Student: The target is a transcriptional activator ligand binding domain protein: MHTDRPETRTLTTQPTAVRRALLHSDELSSWLPRAFGDVAVFLYRQGIAPKGYPFARYHPHSDGRVHVEAGFPVADPITGDSTVVPSSLPGGHVVAAWHNGPADQLRHAYHAITTWLTDQDATPTGDAWEIYHDLPAHNPHHHRTEVVQPITLTAARV
The starting design is a 73-residue minibinder: SEEEEIMEFLISLFEIAEELEDEGASPEEISERLEKEIEKSPYAEKVRKILEEYPYVSPATFGIILLIYFYPR

Co-folded model of the target and the binder:
């Protein structure tokens, strides 16, 4: 298991195609792969190629559940249907950390980002998202996942 | 093209698996049904090669298999 040192970059606003759900955390492991499959089939049927790896973005909910949107980046906004809808990921400054290992250990990447934010006096500007660079294959415990946290950098004093 | 036909076939397997899961079928029942569909198809050998990389096939896992074949390199 390995988490790399967080690094910053600047993104442009990224159109996405997603499914959304309000879920308890124990429902995610069954829901996410089906959601990715549903979005992939939708895009294939529309003749739209995804622009990158699948992702999930989580928004906390007050009743202990989580709003999740999961799907793929796309070149242009889609016209959705009742299930697969257009969304976007915010542009601007982000800090990102890589995790290579089981998904249930992603807390290490989030911890690295939190430590980085404190050290750099940076402010999160929205909810983070996870980008899944490996799919289950020969060893499902060796997954590369990137956690991306949108931020506002404090103006440099030095 | 053969690639399009295989993709449509894999999509049909995904949809069958989703329907069976929604009806309460066990993982074993789903696997047995998908194996029958694969054996009947003209793509059995290629599909089995794909599935050898993913030793468990469930509705959740099957969505991931579609990502491998749809996902740009």
């Amino acid at each position: 298991m390995h988490t790399d040192r967080p690094e910053t970059r600047t993104l442009t606003t990224q159109p996405t195609a997603v499914r959304r759900a309000l879920l308890h955390s124990d429902e995610l492991s069954s829901w996410l792969p089906r959601a990715f499959g549903d979005v992939a089939v939708f895009l294939y049927r529309q003749g739209i190629a995804p622009k990158g790896y699948p992702f999930a973005r989580y928004h906390p909910h007050s009743d202990g559940r989580v709003h999740v949107e999961a799907g793929f980046p796309v070149a242009d906004p889609i016209t959705g249907d009742s299930t697969v809808v257009p969304s976007s990921l915010p542009g601007g400054h982000v800090v990102a950390a890589w995790h290579n290992g089981p998904a249930d250990q992603l807390r290490h990447a989030y911890h690295a980002i939190t430590t980085w934010l404190t050290d750099q006096d940076a402010t999160p500007t929205g909810d983070a998202w996870e980008i899944y660079h490996d799919l289950p294959a020969h060893n499902p415990h060796h997954h590369r996942t990137e956690v991306v946290q949108p931020i506002t950098l404090t103006a440099a004093r030095v | 093209s053969e690639e399009e036909e295989i993709m449509e076939f894999l999509i049909s397997l995904f949809e069958i698996a989703e329907e069976l899961e929604d009806e309460g079928a066990s993982p074993e029942e789903i696997s047995e049904r998908l194996e029958k569909e694969i054996e009947k198809s003209p793509y059995a050998e290629k599909v089995r090669k794909i599935l050898e990389e993913y030793p468990y096939v469930s509705p959740a896992t099957f969505g991931i298999i579609l990502l491998i074949y749809f996902y740009p390199r």
How does it sit?

Tutor: The binder's first helix lies along the target helix running from Arg34 to Arg45. Its fourth helix and tail reach the target's Pro33, Tyr53, Phe72 and Leu135. Every structure and outcome here is computed from a model, not measured. Each design mutates the parent, the best binder so far.

Student: What does Asp22→Tyr + Ile64→Phe do?

Tutor: It is predicted to be damaging. Phe64 adds contact with the target's Phe36, but the pose shifts and both position 22 and the binder's Glu18 lose salt bridges to the target's Arg34. The extra packing apparently cannot compensate.

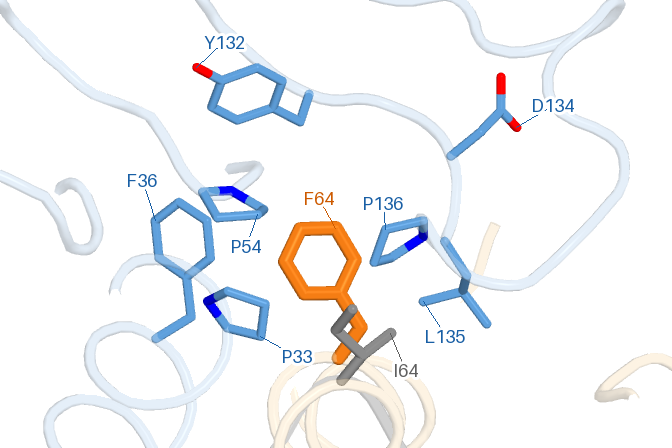
Ile64→Phe near the target's Phe36, Leu135 and Pro136, with the old side chain gray, the new orange and the target blue. In every panel, a dashed line is a polar contact in that particular model; some don't hold up in repeat predictions, and the text doesn't count them.

Student: And Glu18→Lys?

Tutor: That is predicted to be advantageous, and becomes the parent. Glu18 paired with the target's Arg34 but sat near its negative Asp38. Lysine pairs with Asp38 and still rests against Arg34, while the binder's Phe14 gains contact with both. Turning repulsion into attraction probably explains the gain.

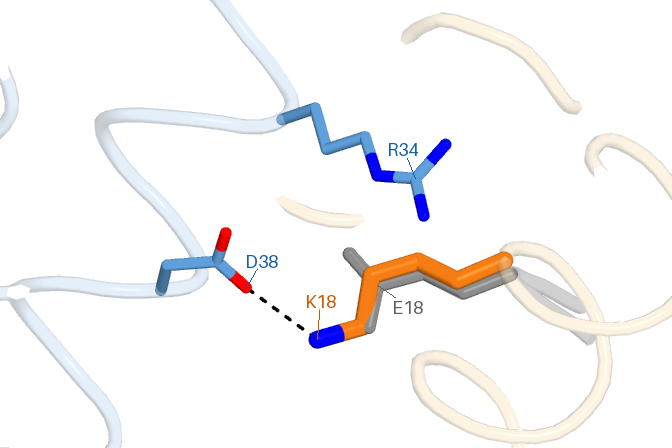
Glu18→Lys beside the target's Arg34 and Asp38.

Student: What about Lys18→Val + Glu21→Arg + Val57→Tyr + Ala60→Asn?

Tutor: The prediction is severely damaging, with a different pose. Arg21 takes over the bridge to the target's Asp38, but brings positive charge near Arg34, which Glu21 attracted. Val18 only grazes the target, and Tyr57 and Asn60 find no lasting partner.

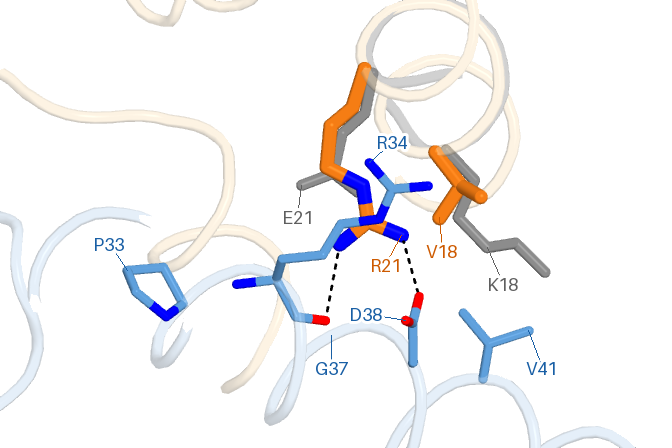
Glu21→Arg and Lys18→Val near the target's Arg34, Asp38 and Val41, with the old binder laid onto the new pose.

Student: Lys18→Ser + Glu21→Asp + Tyr56→Val + Ile64→Val?

Tutor: This set is predicted to be damaging. Ser18 hydrogen-bonds to the target's Arg34 but gives up the Asp38 bridge, a plausible cost. Asp21 keeps its Arg34 bridge and Val64 still packs, though the binder's Tyr71 loses packing against the target's Tyr53 and Pro54.

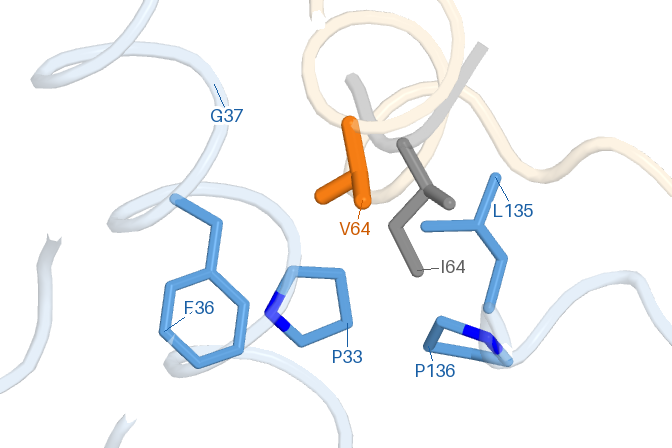
Ile64→Val among the target's Pro33, Phe36 and Leu135.

Student: How does Glu53→Asp + Leu67→Thr fare?

Tutor: It is predicted to be strongly advantageous, so both mutations carry forward. Asp53, in the third helix, rests against the target's His138, which glutamate only brushed. Thr67 touches the same target residues as leucine: Pro54, Phe72 and Leu135. A smaller side chain may fit better, but these contacts hardly explain so large a gain.

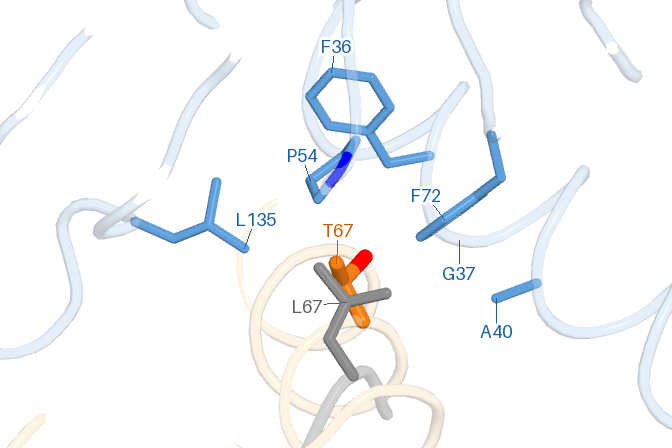
Leu67→Thr amid the target's Pro54, Phe72 and Leu135.

Student: Lys18→Glu + Tyr54→Met?

Tutor: The pair is predicted to be very damaging. Glu18 again bridges to the target's Arg34 while facing the like-charged Asp38, undoing an earlier gain. Met54 also loses most of tyrosine's loop contact with the target's Ala137, so both may contribute.

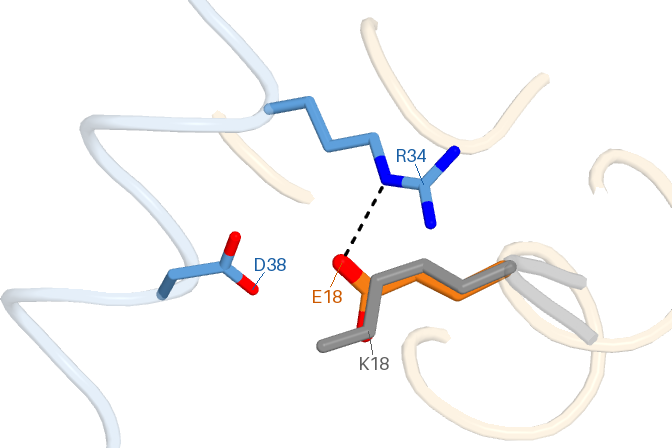
Lys18→Glu next to the target's Arg34 and Asp38.

Student: What comes of Glu4→Asn + Glu8→Asp + Leu66→Val + Arg73→Met?

Tutor: Together they are predicted to be advantageous, giving a new parent. At the tail, Arg73 had no stable partner, whereas Met73 packs against the target's Tyr53, Pro54, Asp134 and Leu135, a largely nonpolar patch suited to methionine. Asn4 gains a backbone hydrogen bond with the target's Tyr44, and Asp8 keeps a hydrogen bond there but drops the Arg45 salt bridge. Val66 remains peripheral. The binder's Thr67 now also hydrogen-bonds to the target's Gly37 backbone. No single mutation can claim the credit.

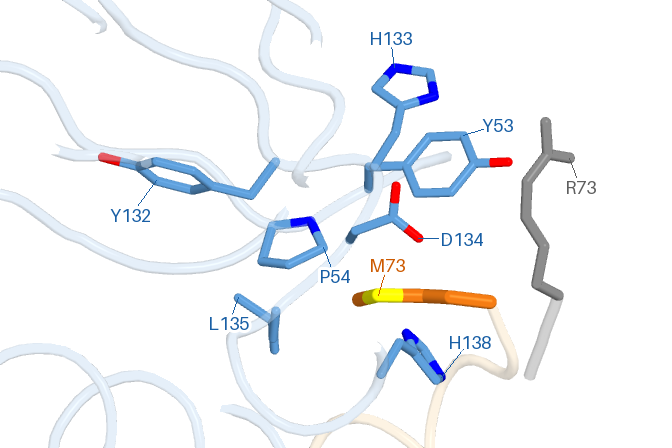
Arg73→Met by the target's Tyr53, Pro54, Asp134 and Leu135.

Student: Phe14→Leu + Glu21→Gln + Gly63→Asn + Val66→Ser?

Tutor: A heavily damaging result is predicted. Phe14 covered the target's Arg34, Gly37, Asp38 and Val41, while leucine only skims Gly37 and Val41. Gln21 trades the Arg34 salt bridge for hydrogen bonds. Asn63 and Ser66 find new partners, but in a different pose. Glycine leaves a flat spot on the target helix, which probably suits a broad ring.

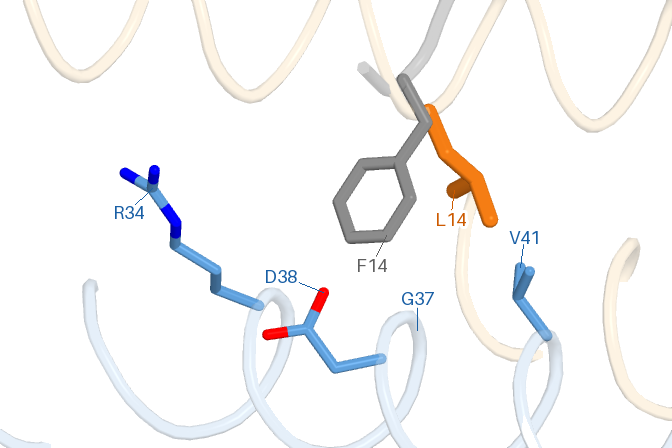
Phe14→Leu over the target's Arg34, Gly37, Asp38 and Val41.

Student: And Asn4→Leu + Ile68→Tyr?

Tutor: That is predicted to be damaging. Leu4 packs on the target's Tyr44 but loses the hydrogen bond. Tyr68 presses on the target's Leu135, which isoleucine only brushed, while the binder's Met73 loses that contact. The two may compete for one surface.

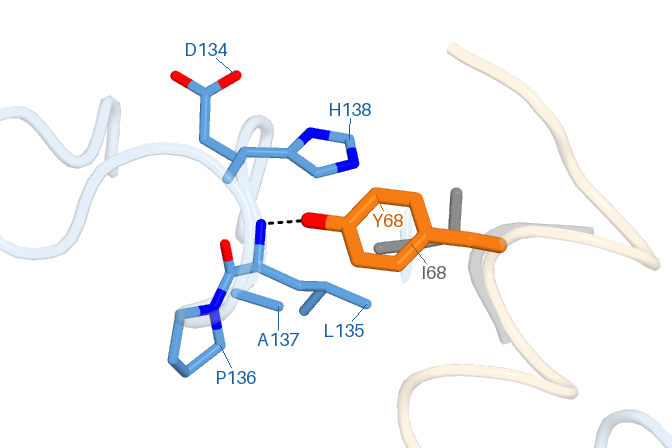
Ile68→Tyr beside the target's Leu135 and Ala137.

Student: What about Lys18→Arg + Pro59→Glu + Ala60→Thr + Thr67→Leu?

Tutor: These are predicted to be highly damaging. Arg18 keeps the bridge to the target's Asp38, but the pose shifts and positions 59, 60 and 67 hold no steady contact. Ala60's packing on the target's Pro33 goes, as do Thr67's packing and hydrogen bond. Larger side chains may keep the fourth helix from seating.

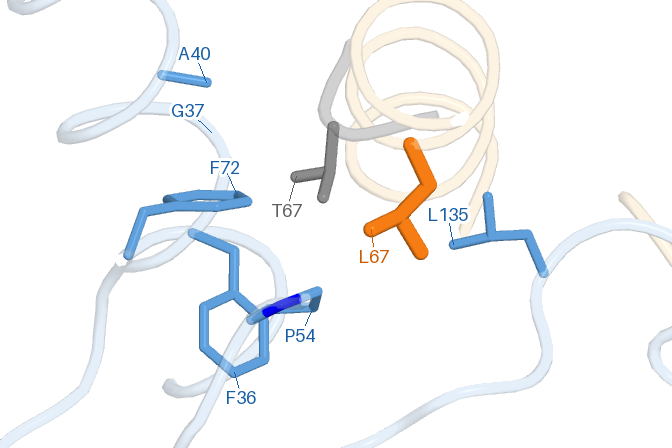
Thr67→Leu near the target's Phe36, Gly37, Phe72 and Leu135.

Student: Thr67→Arg alone?

Tutor: By itself it is predicted to be severely damaging. Arginine still touches the target's Phe72 and hydrogen-bonds to the Gly52 backbone, but loses Phe36, Leu135 and the Gly37 bond. The pose shifts, and the binder's Asn4, Phe14 and Ile64 each lose a contact. This mostly nonpolar pocket seems too tight for a long, charged residue.

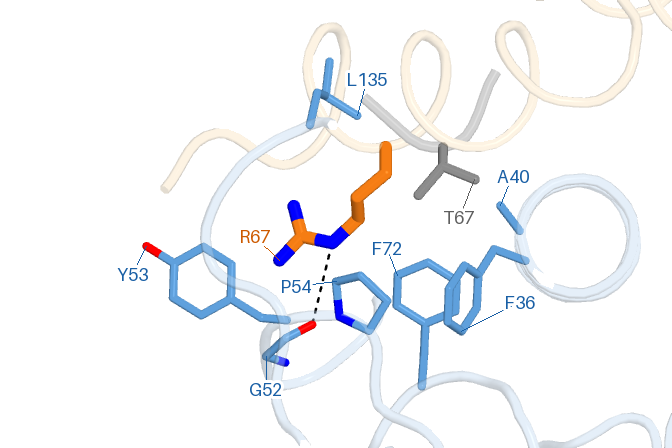
Thr67→Arg near the target's Phe36, Gly52 and Phe72.

Student: Ile64→Val alone?

Tutor: It is predicted to be tolerated, with essentially no change, and the parent stays. Valine packs on the target's Pro33 and Leu135 just as isoleucine does, so the extra carbon appears dispensable.

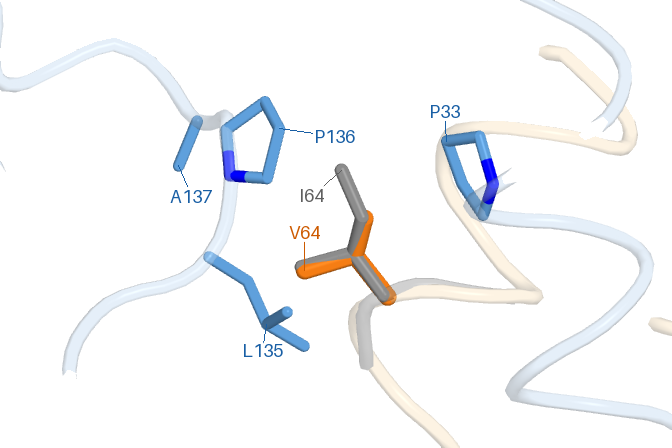
Ile64→Val by the target's Pro33 and Leu135.

Student: Phe14→His + Lys18→Phe?

Tutor: The model predicts a very damaging effect. His14 keeps the target's Gly37 and Val41 and hydrogen-bonds to Asp38, but no longer covers Arg34. Phe18 rests on Arg34 yet cannot form a salt bridge with Asp38. The binder's Thr67 also loses its hydrogen bond, suggesting that the disturbance reaches the fourth helix.

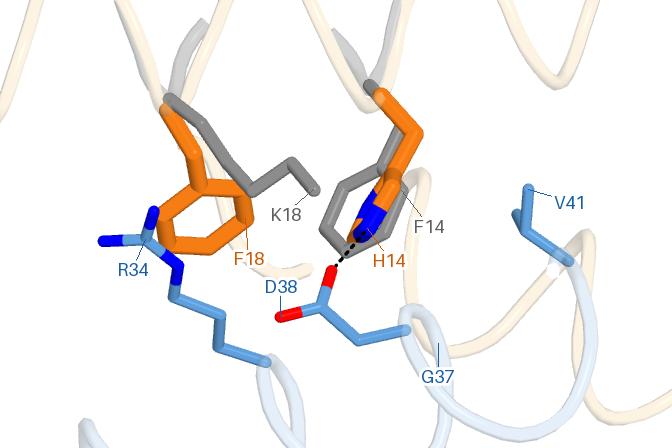
Phe14→His and Lys18→Phe along the target's Arg34, Gly37, Asp38 and Val41.

Student: How about Ile11→Glu + Ile68→Tyr?

Tutor: This is predicted to be severely damaging. No reliable pose emerges, so the new contacts are unknown. Ile11 packed against the target's Val41 and Tyr44, where burying a charge should be costly. An earlier design with Tyr68 kept a pose, which points toward Glu11 without isolating it.

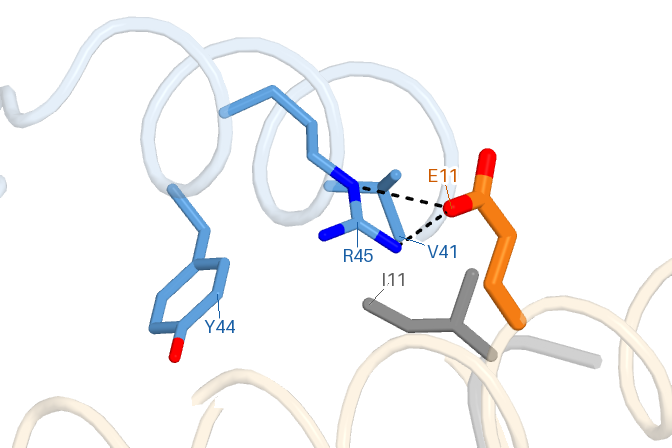
Ile11→Glu near the target's Val41, Tyr44 and Arg45.

Student: Lys18→Arg + Asp53→Glu?

Tutor: Both are conservative, yet the pair is predicted to be strongly damaging. Arg18 retains the bridge to the target's Asp38 but sits near its positive Arg19 and Arg34, and the binder's Asp22 loses its Arg34 bridge. Position 53 only brushes the target's Ala137 either way. Repulsion is plausible, though Glu53 also reverses part of an earlier gain.

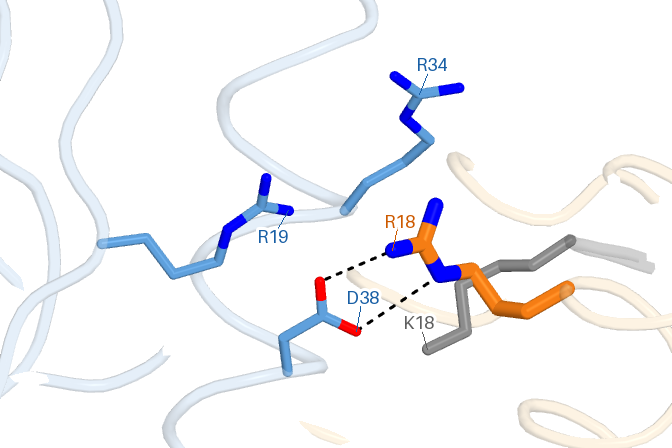
Lys18→Arg among the target's Arg19, Arg34 and Asp38.

Student: Asp8→Val + Asp22→Gln + Tyr54→His + Phe70→Ala?

Tutor: The predicted effect is extremely damaging, and the model cannot place the binder with confidence. Phe70 nestled among the target's Ala40, Leu43, Tyr44, Pro50 and Phe72, a hydrophobic hollow that alanine is probably too small to fill. The other mutations replace partners of the target's Tyr44, Arg34 and Ala137, so the cause may be shared.

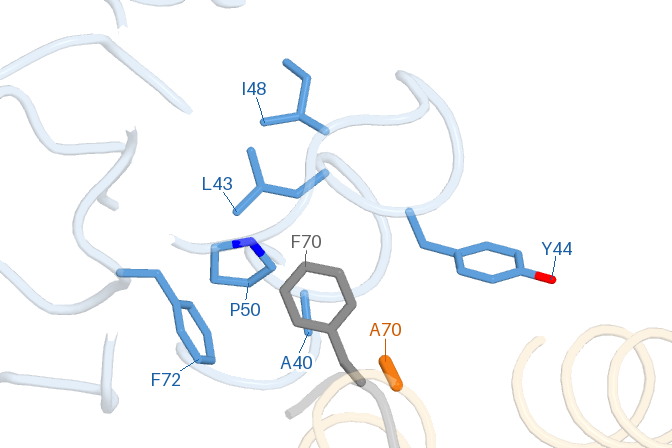
Phe70→Ala amid the target's Ala40, Leu43, Tyr44, Pro50 and Phe72.

Student: Which design is best overall?

Tutor: The one carrying Glu4→Asn + Glu8→Asp + Glu18→Lys + Glu53→Asp + Leu66→Val + Leu67→Thr + Arg73→Met. It has a confidently modelled interface and is predicted to bind far better than the start: SEENEIMDFLISLFEIAKELEDEGASPEEISERLEKEIEKSPYAEKVRKILEDYPYVSPATFGIIVTIYFYPM

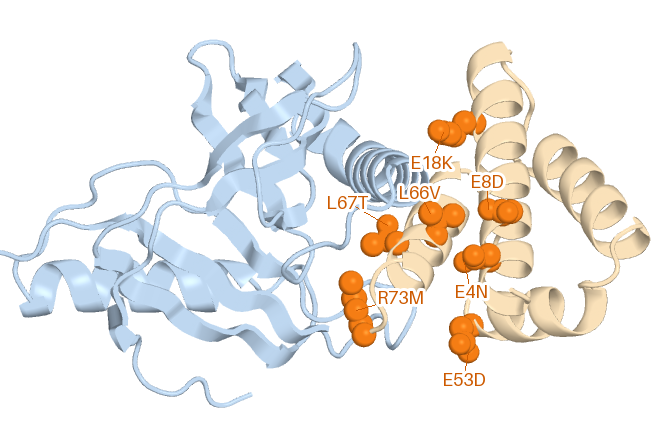
The final complex, with the target pale blue, the binder pale orange and side chains differing from the start as orange spheres.

Student: So what does this target want?

Tutor: On the binder's first helix, the predictions favor hydrophobic Ile11 and a broad Phe14 against the target's Val41, and small polar residues at 4 and 8 beside its Tyr44. They favor lysine at 18 for the target's Asp38, with acids at 21 and 22 for its Arg34.

On the fourth helix and tail, they favor a small residue at 60, isoleucine or valine at 64, compact threonine at 67, aromatics at 70 and 71, and methionine at 73. Several of these preferences rest on grouped mutations or on contacts alone.

They argue against an acid facing the target's Asp38, arginine crowding its Arg34, charge at binder position 11, long side chains at 67, and shrinking Phe14 or Phe70.